User: The target is PqqD, the bacterial peptide chaperone of pyrroloquinoline quinone biosynthesis.

Target sequence: MTTPHATPQAIPRLRRGVRCAYDRTRDTDVVLFPEGVLLLNPTASAVLDACDGATSIAAITHTLATEFHGVQATDILDLLTRLAARRVVDLD

Starting minibinder sequence: SREEEEREALEEARAAPILEELREEYRRRGLDFDALVDRLRRKARREGASFDEAAFRSLRIALMSPEEKAELERRAREAAEERGIPFEAFSQ

Co-folded model of the target and the binder:
Amino acid sequence: MTTPHATPQAIPRLRRGVRCAYDRTRDTDVVLFPEGVLLLNPTASAVLDACDGATSIAAITHTLATEFHGVQATDILDLLTRLAARRVVDLD
Amino acid sequence: SREEEEREALEEARAAPILEELREEYRRRGLDFDALVDRLRRKARREGASFDEAAFRSLRIALMSPEEKAELERRAREAAEERGIPFEAFSQ
């Protein structure tokens, strides 16, 4: 069975039932989804914000490089692969 | 929708002083302010939060030193581990 992994051409979107919020008490971004809860740091949250089902990972990388220093495509690909494995995003 | 667009315009107008400070911070960093604004709009919609709340949070994060950002991430990861909640970070 092939494990899905992110490629620069993939167009990620949040899966159905995924909701993002901010926990003021813990100063932490939170993702709520059917299988559970996930906490994110601000830069990972920014990647998830860009998963709109219309923007390739290559384009997301380019955009985030204009908002944060040191953005590399491999880091974003790794993150999105992990989020897909958790059933938070759909890569296809 | 037209009603949603009008609500967002009003919220953005209320955020104008915050946006001026963010524009200046982004200018000092040589980063793309328009991309930030687009991301803040998407984040507010995704979280069900007002645009000005998202802008205030973004300004606070933009003013953090690299050390403060690293400490914030460390604390969030520790809290997640203590609760058995997964934590994902975009590592730079």
């Amino acid at each position: 069975m092939t494990t899905p992994h992110a490629t620069p051409q993939a167009i990620p979107r949040l899966r159905r039932g995924v909701r993002c919020a901010y926990d003021r008490t813990r100063d932490t971004d939170v993702v709520l989804f059917p299988e559970g809860v996930l906490l994110l740091n601000p830069t990972a949250s920014a990647v998830l914000d860009a998963c709109d089902g219309a923007t390739s990972i290559a384009a997301i990388t380019h955009t985030l490089a204009t908002e944060f220093h040191g953005v590399q495509a491999t880091d974003i690909l790794d993150l999105l692969t992990r989020l897909a494995a958790r059933r938070v995003v759909d890569l296809d | 929708s037209r009603e949603e667009e009008e609500r967002e315009a009003l919220e953005e107008a209320r955020a104008a002083p915050i946006l001026e400070e963010l524009r200046e911070e982004y200018r000092r960093r040589g980063l793309d302010f328009d991309a930030l604004v687009d991301r803040l709009r998407r984040k507010a919609r995704r979280e069900g939060a007002s645009f000005d709340e998202a802008a205030f949070r973004s300004l606070r994060i933009a003013l953090m030193s690299p050390e403060e950002k690293a400490e914030l991430e460390r604390r969030a990861r520790e809290a997640a581990e203590e609760r058995g909640i997964p934590f994902e970070a975009f590592s730079q």

Expert: All structures and binding outcomes here are computed predictions, not measurements.

User: Is binding preserved in the variant with binder mutations E47→T and F87→Y?

Expert: Preserved and greatly improved, in the prediction, so this variant becomes the parent. T47, in the binder's second helix, keeps the contact with target C20 and adds A21. Loop residue Y87 lies against target L39, L40 and N41, as phenylalanine did. These similar contacts don't explain so large a gain or show which mutation matters.

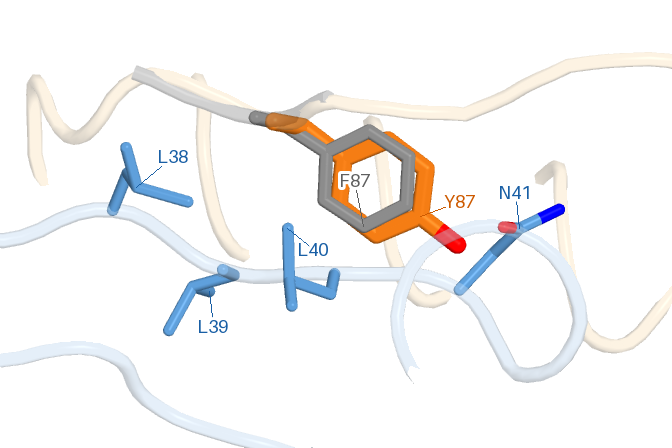
Binder F87→Y, with the old side chain gray, the new one orange, and target L38, L39, L40 and N41 blue. The close-ups each come from a single predicted structure, whose polar contacts are dashed; the discussion ignores those that don't recur across predictions.

User: Do Y87→T and S91→K strengthen binding?

Expert: No, predicted binding gets weaker. K91 gains a salt bridge to target D75, but T87 only grazes target L39 and leaves L40 and N41. Losing the ring may outweigh the new charge pair.

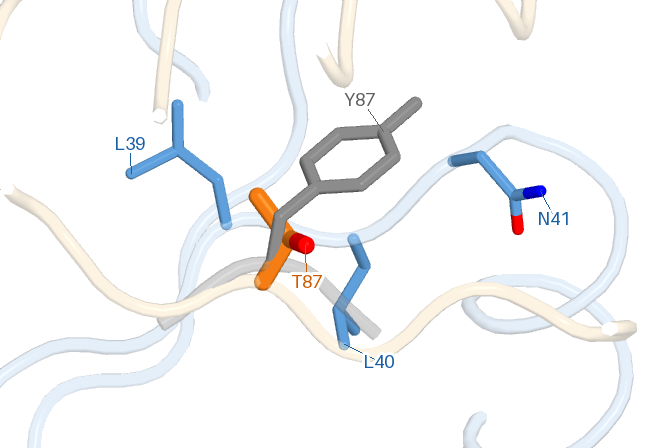
Y87→T beside target L39, L40 and N41.

User: Does the D32→I, R57→E variant bind better or worse than the parent?

Expert: Far worse in the prediction, with no reliable binding pose. In the parent, D32 shares a backbone hydrogen bond with target T66, while R57 in the third helix touches target Y22 and pairs with D27 and D29. Those acids would probably repel glutamate, though either mutation could be responsible.

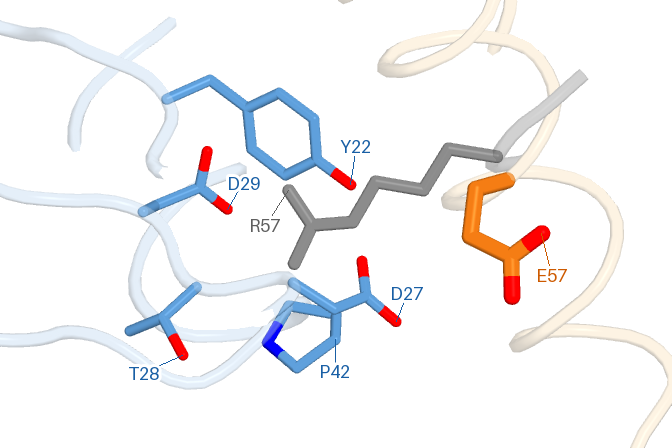
R57→E, overlaid on the parent's pose, with target Y22, D27, T28, D29 and P42.

User: Is L31→Q with D32→L a favourable change?

Expert: No, it is predicted to be very unfavourable, and the binder's placement becomes uncertain. The parent's L31 rests against target T66, E67 and H69, with D32 also on T66. Reversing the hydrophobic and polar positions may unsettle this binder loop.

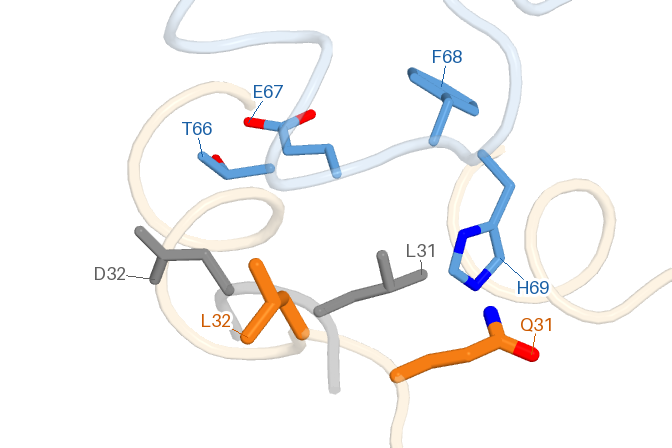
L31→Q and D32→L, overlaid on the parent's pose, with target T66, E67, F68 and H69.

User: Would R39→P hurt the binder's grip?

Expert: Yes, modelled binding weakens sharply, leaving no dependable pose. R39 contacts target A46 and F68 and forms salt bridges with D49 and E67. Proline removes that charge and probably also distorts the second helix, since it cannot donate a backbone hydrogen bond.

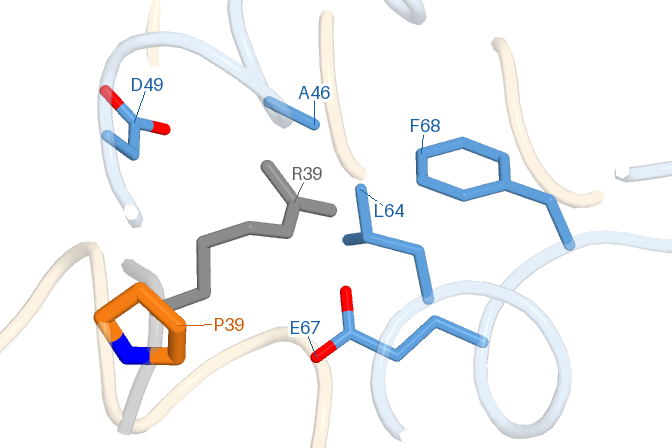
R39→P, overlaid on the parent's pose, with target A46, D49, L64, E67 and F68.

User: Is binding preserved with R29→A and Y87→G?

Expert: No, predicted binding is greatly reduced, and no clear pose emerges. R29 only brushes target H69, whereas Y87 covers target L39, L40 and N41. Trading that ring for flexible glycine seems the likelier cause.

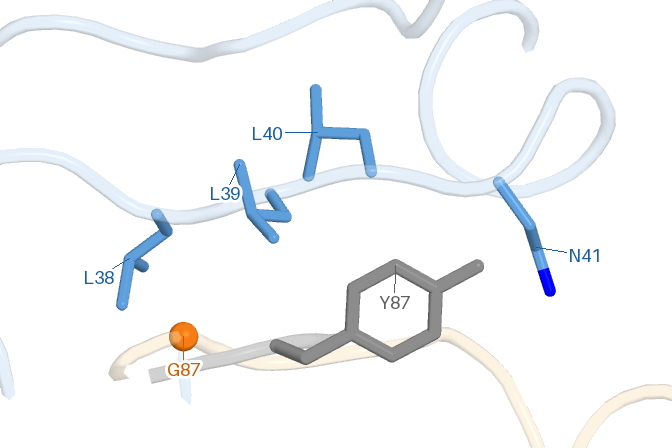
Y87→G beside target L38, L39, L40 and N41.

User: Do L72→R and R83→E strengthen binding?

Expert: Yes, computed binding is much stronger, making this the new parent. Both sit in the binder's fourth helix. Where leucine hardly reached target D27, R72 forms a salt bridge and hydrogen-bonds to its backbone. E83 replaces a like-charge encounter with target R26 with a salt bridge. Both suit the local charges, though their shares of the gain are unresolved.

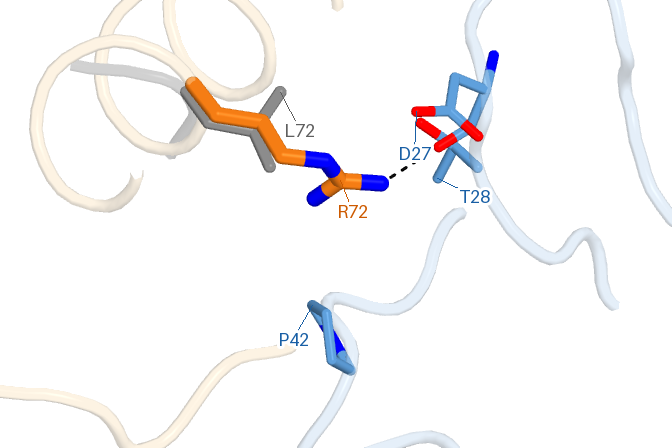
L72→R beside target D27, T28 and P42.

User: I'm considering the R42→N, Y87→L variant. Does it bind better or worse?

Expert: Worse; predicted binding drops steeply. Binder position 42 trades a glancing contact with target D49 for packing against D52. L87 keeps target L39 but exchanges N41 for L40. Hydrophobic bulk alone may be a poor substitute for tyrosine, although R42→N could contribute.

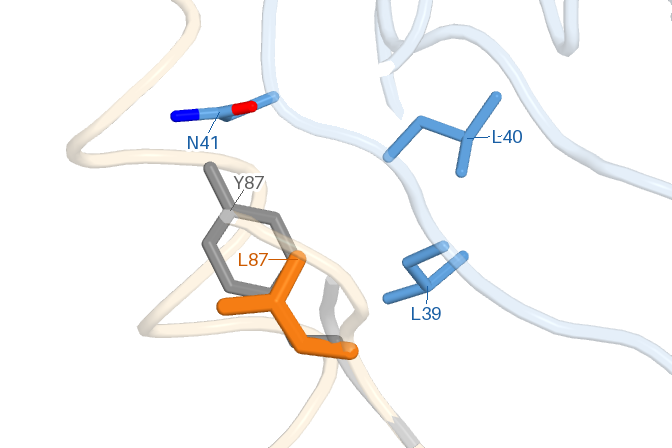
Y87→L beside target L39, L40 and N41.

User: Is F90→H favourable for binding?

Expert: No, the prediction is unfavourable. F90, in the binder's tail, nestles among target T43, A44, V47, D75, I76 and L79. H90 makes a backbone hydrogen bond to target N41 but loses V47 and L79, suggesting that this pocket prefers a nonpolar ring.

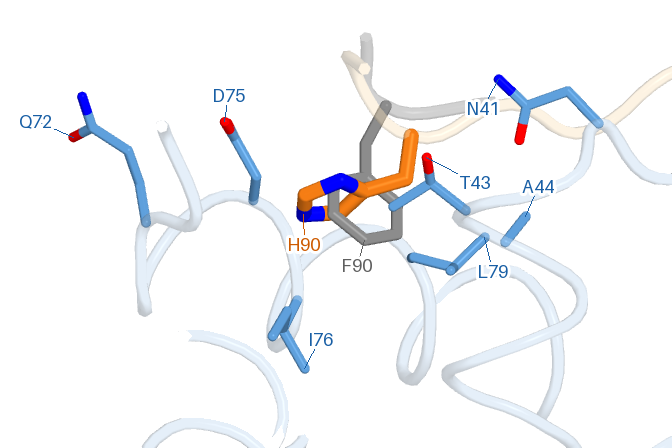
F90→H among target N41, T43, A44, Q72, D75, I76 and L79.

User: Would L36→I with R60→L hurt the grip?

Expert: Yes, binding is expected to weaken greatly. I36 sits more snugly against target E67, but L60 gives up arginine's salt bridge to target D27 and finds no lasting contact. Binder R57 also switches from target D29 to D27. The depleted charge network is a plausible cause.

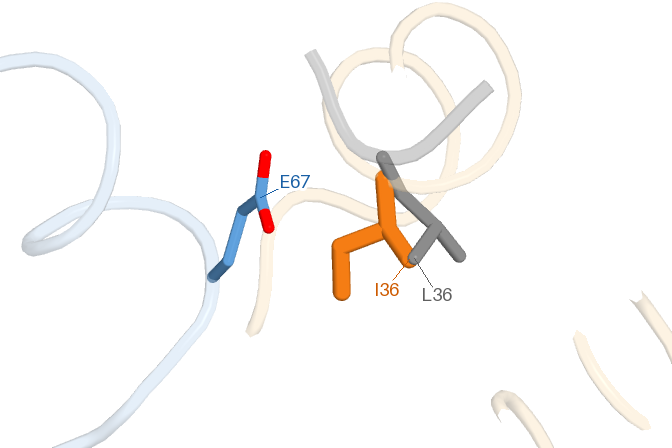
L36→I beside target E67.

User: Is binding preserved with T47→L and S91→H?

Expert: Yes, essentially preserved in the prediction, and the parent stays. L47 adds target D29 to C20 and A21, while binder position 91 remains peripheral. Elsewhere, binder D32 lets go of target T66, so gains and losses may cancel.

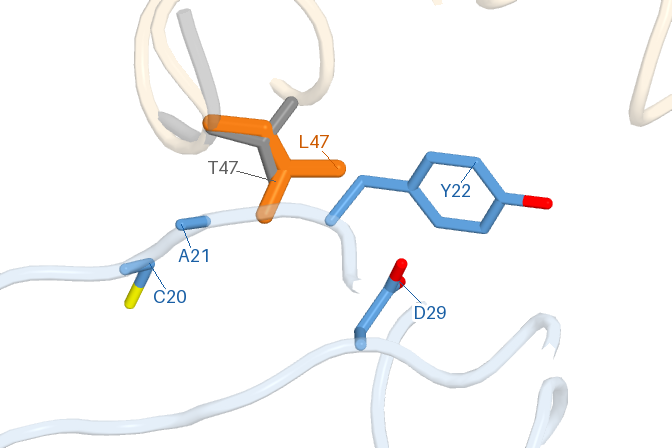
T47→L beside target C20, A21, Y22 and D29.

User: Do R72→H and A89→L strengthen binding?

Expert: No, modelled binding gets much weaker. H72 still hydrogen-bonds to target D27 but loses the salt bridge, as fits a mostly neutral side chain. L89 keeps target N41 and adds a backbone hydrogen bond to R82. The lost charge is a likely cause, but the bulkier leucine cannot be excluded.

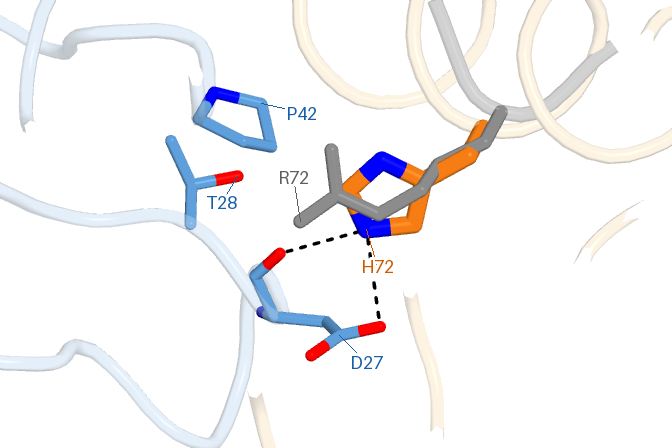
R72→H beside target D27, T28 and P42.

User: Does the Y87→F variant bind better or worse than the parent?

Expert: Much worse; predicted binding drops although only a hydroxyl is removed. F87 retains target L39 and N41 and adds L40, while binder R72 loses its hydrogen bond to the target's D27 backbone. This lone reversal supports a role for tyrosine in the first variant's gain, but the contacts don't explain why the hydroxyl matters so much.

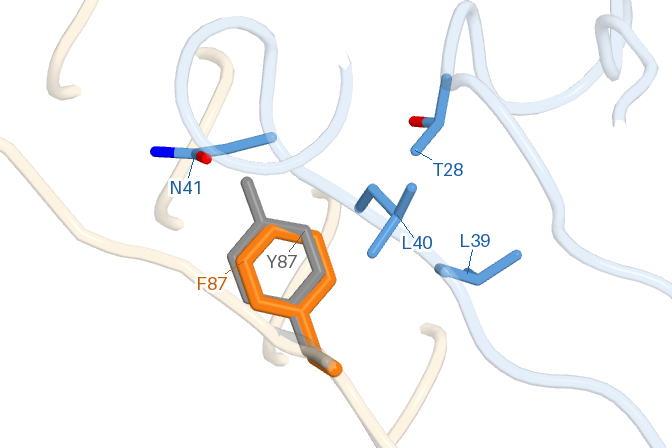
Y87→F beside target T28, L39, L40 and N41.

User: Is R57→M with R72→L a favourable change?

Expert: No, it is computed to be strongly unfavourable, without a trustworthy pose. In the parent, R57 pairs with target D29 and R72 with target D27. Neither replacement carries a charge, so this acidic patch probably loses important partners.

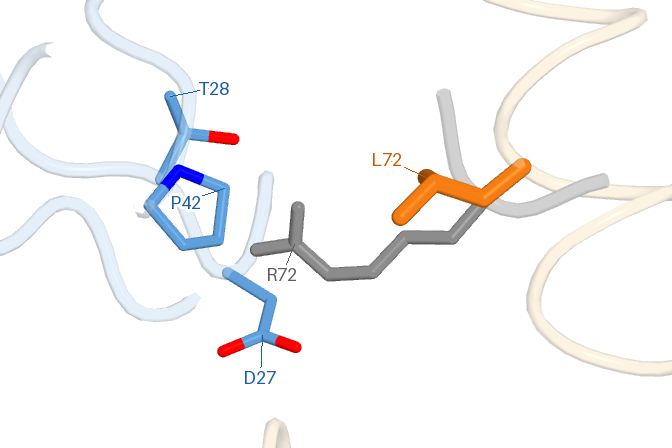
R72→L, overlaid on the parent's pose, with target D27, T28 and P42.

User: Would A35→D with T47→Y hurt the grip?

Expert: No, predicted binding holds steady, and neither mutation is kept. Y47 extends beyond target C20 and A21 to Y22 and D29. D35 meets target T63 more fully than alanine did, but brings negative charge near E67, possibly offsetting the added packing.

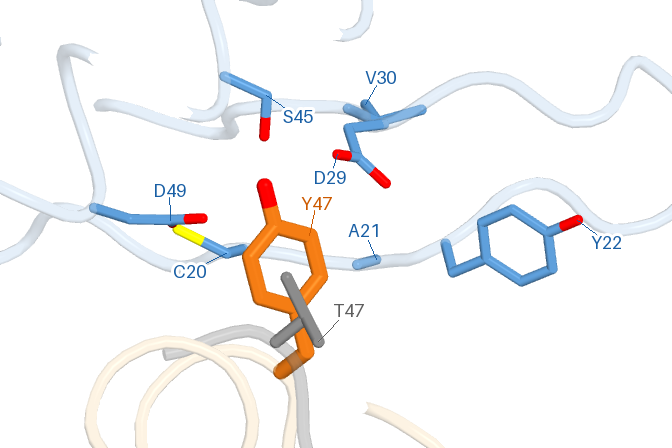
T47→Y among target C20, A21, Y22, D29, V30, S45 and D49.

User: Is binding preserved with I85→N and E88→H?

Expert: No, it is sharply reduced in the prediction. I85 spans target V37, L38 and L39, whereas N85 reaches only L38. H88 still touches target R82 but loses glutamate's salt bridges to R82 and R86 and its backbone pairing with L39 and N41. Together, the mutations appear to loosen the binder's tail from the target's strand.

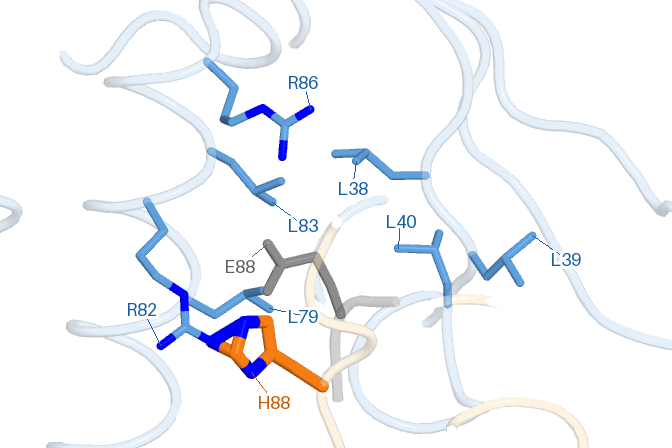
E88→H among target L38, L39, L40, L79, R82, L83 and R86.

User: Does A49→I strengthen binding?

Expert: Yes, it strengthens predicted binding and is carried forward as the parent. Alanine in this binder loop had no stable target contact, while isoleucine reaches the ring of target Y22. That hydrophobic packing plausibly explains the gain, though contacts also change elsewhere, with binder Y26 and R29 now hydrogen-bonding to target E67.

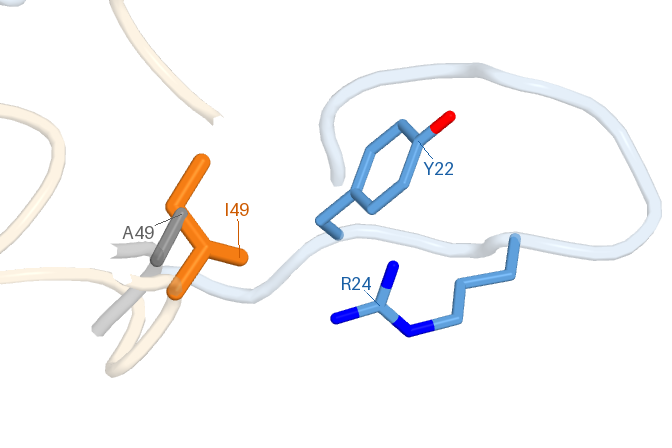
A49→I beside target Y22 and R24.

User: Does the T47→I, E83→R variant bind better or worse?

Expert: Neither; computed binding is about the same, so the parent stands. I47 adds target Y22 to C20 and A21, while R83 gives up the salt bridge and faces target R26 with a like charge. Either the packing compensates, or E83 contributed less than R72 to their earlier joint gain.

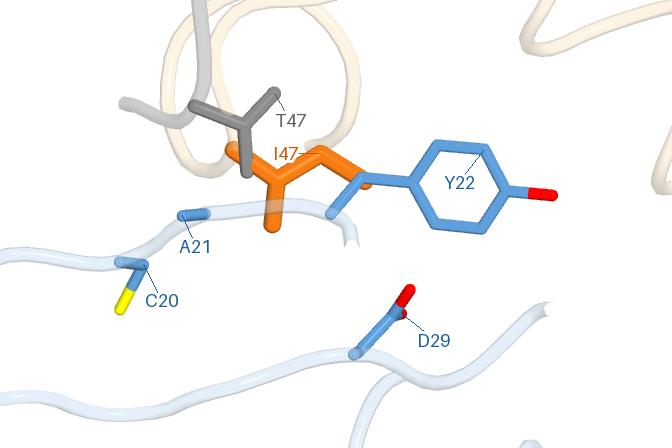
T47→I beside target C20, A21, Y22 and D29.

User: Is A80→G favourable for binding?

Expert: No, it is predicted to be unfavourable. Alanine only skims target L39; with glycine, that contact fades and the binder shifts position. Glycine's flexibility may destabilize the fourth helix, which could matter more than the small contact.

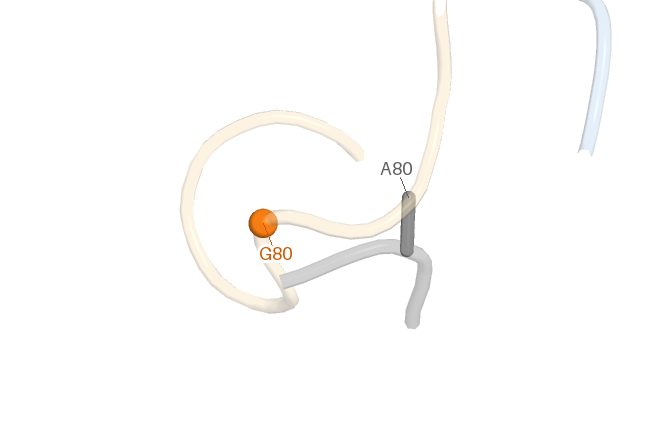
A80→G, with the parent overlaid on the variant's pose.

User: Which design ranks best overall?

Expert: The one carrying E47→T, A49→I, L72→R, R83→E and F87→Y. It is predicted to bind far better than the start, with a confidently modelled interface.

Final sequence: SREEEEREALEEARAAPILEELREEYRRRGLDFDALVDRLRRKARRTGISFDEAAFRSLRIALMSPEEKAERERRAREAAEEEGIPYEAFSQ

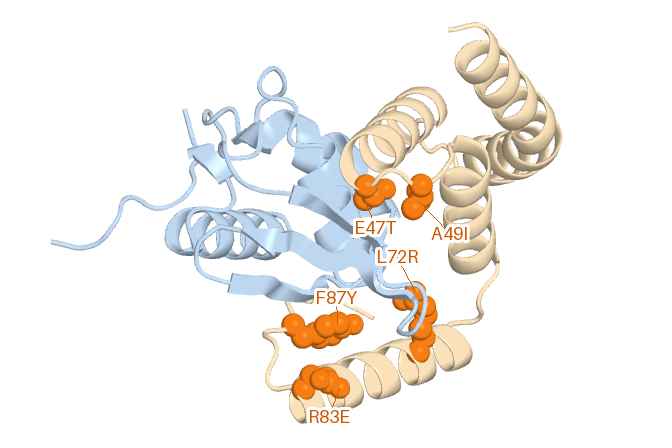
The final complex, with the target pale blue, the binder pale orange, and side chains that differ from the start as orange spheres.

User: What does this target want from a binder?

Expert: The predictions favour a tail that pairs its backbone with target L39 and N41. Along that tail, they favour hydrophobic I85, tyrosine at 87, acidic E88 facing target R82 and R86, and nonpolar F90 between the target's helices. Single mutations support Y87 and F90, while the evidence for I85 and E88 is joint.

They also favour arginines at binder positions 57, 60 and 72 against target D27 and D29, binder R39 near target E67, and binder I49 against target Y22. Binder E83 complements target R26 but may be dispensable, and binder position 47 appears to accept varied uncharged side chains.

The changes to avoid, on these predictions, are removing or reversing those arginines' charges, putting proline at 39 or glycine at 80 in the binder's helices, swapping the polarity of 31 and 32, and replacing Y87, even with phenylalanine.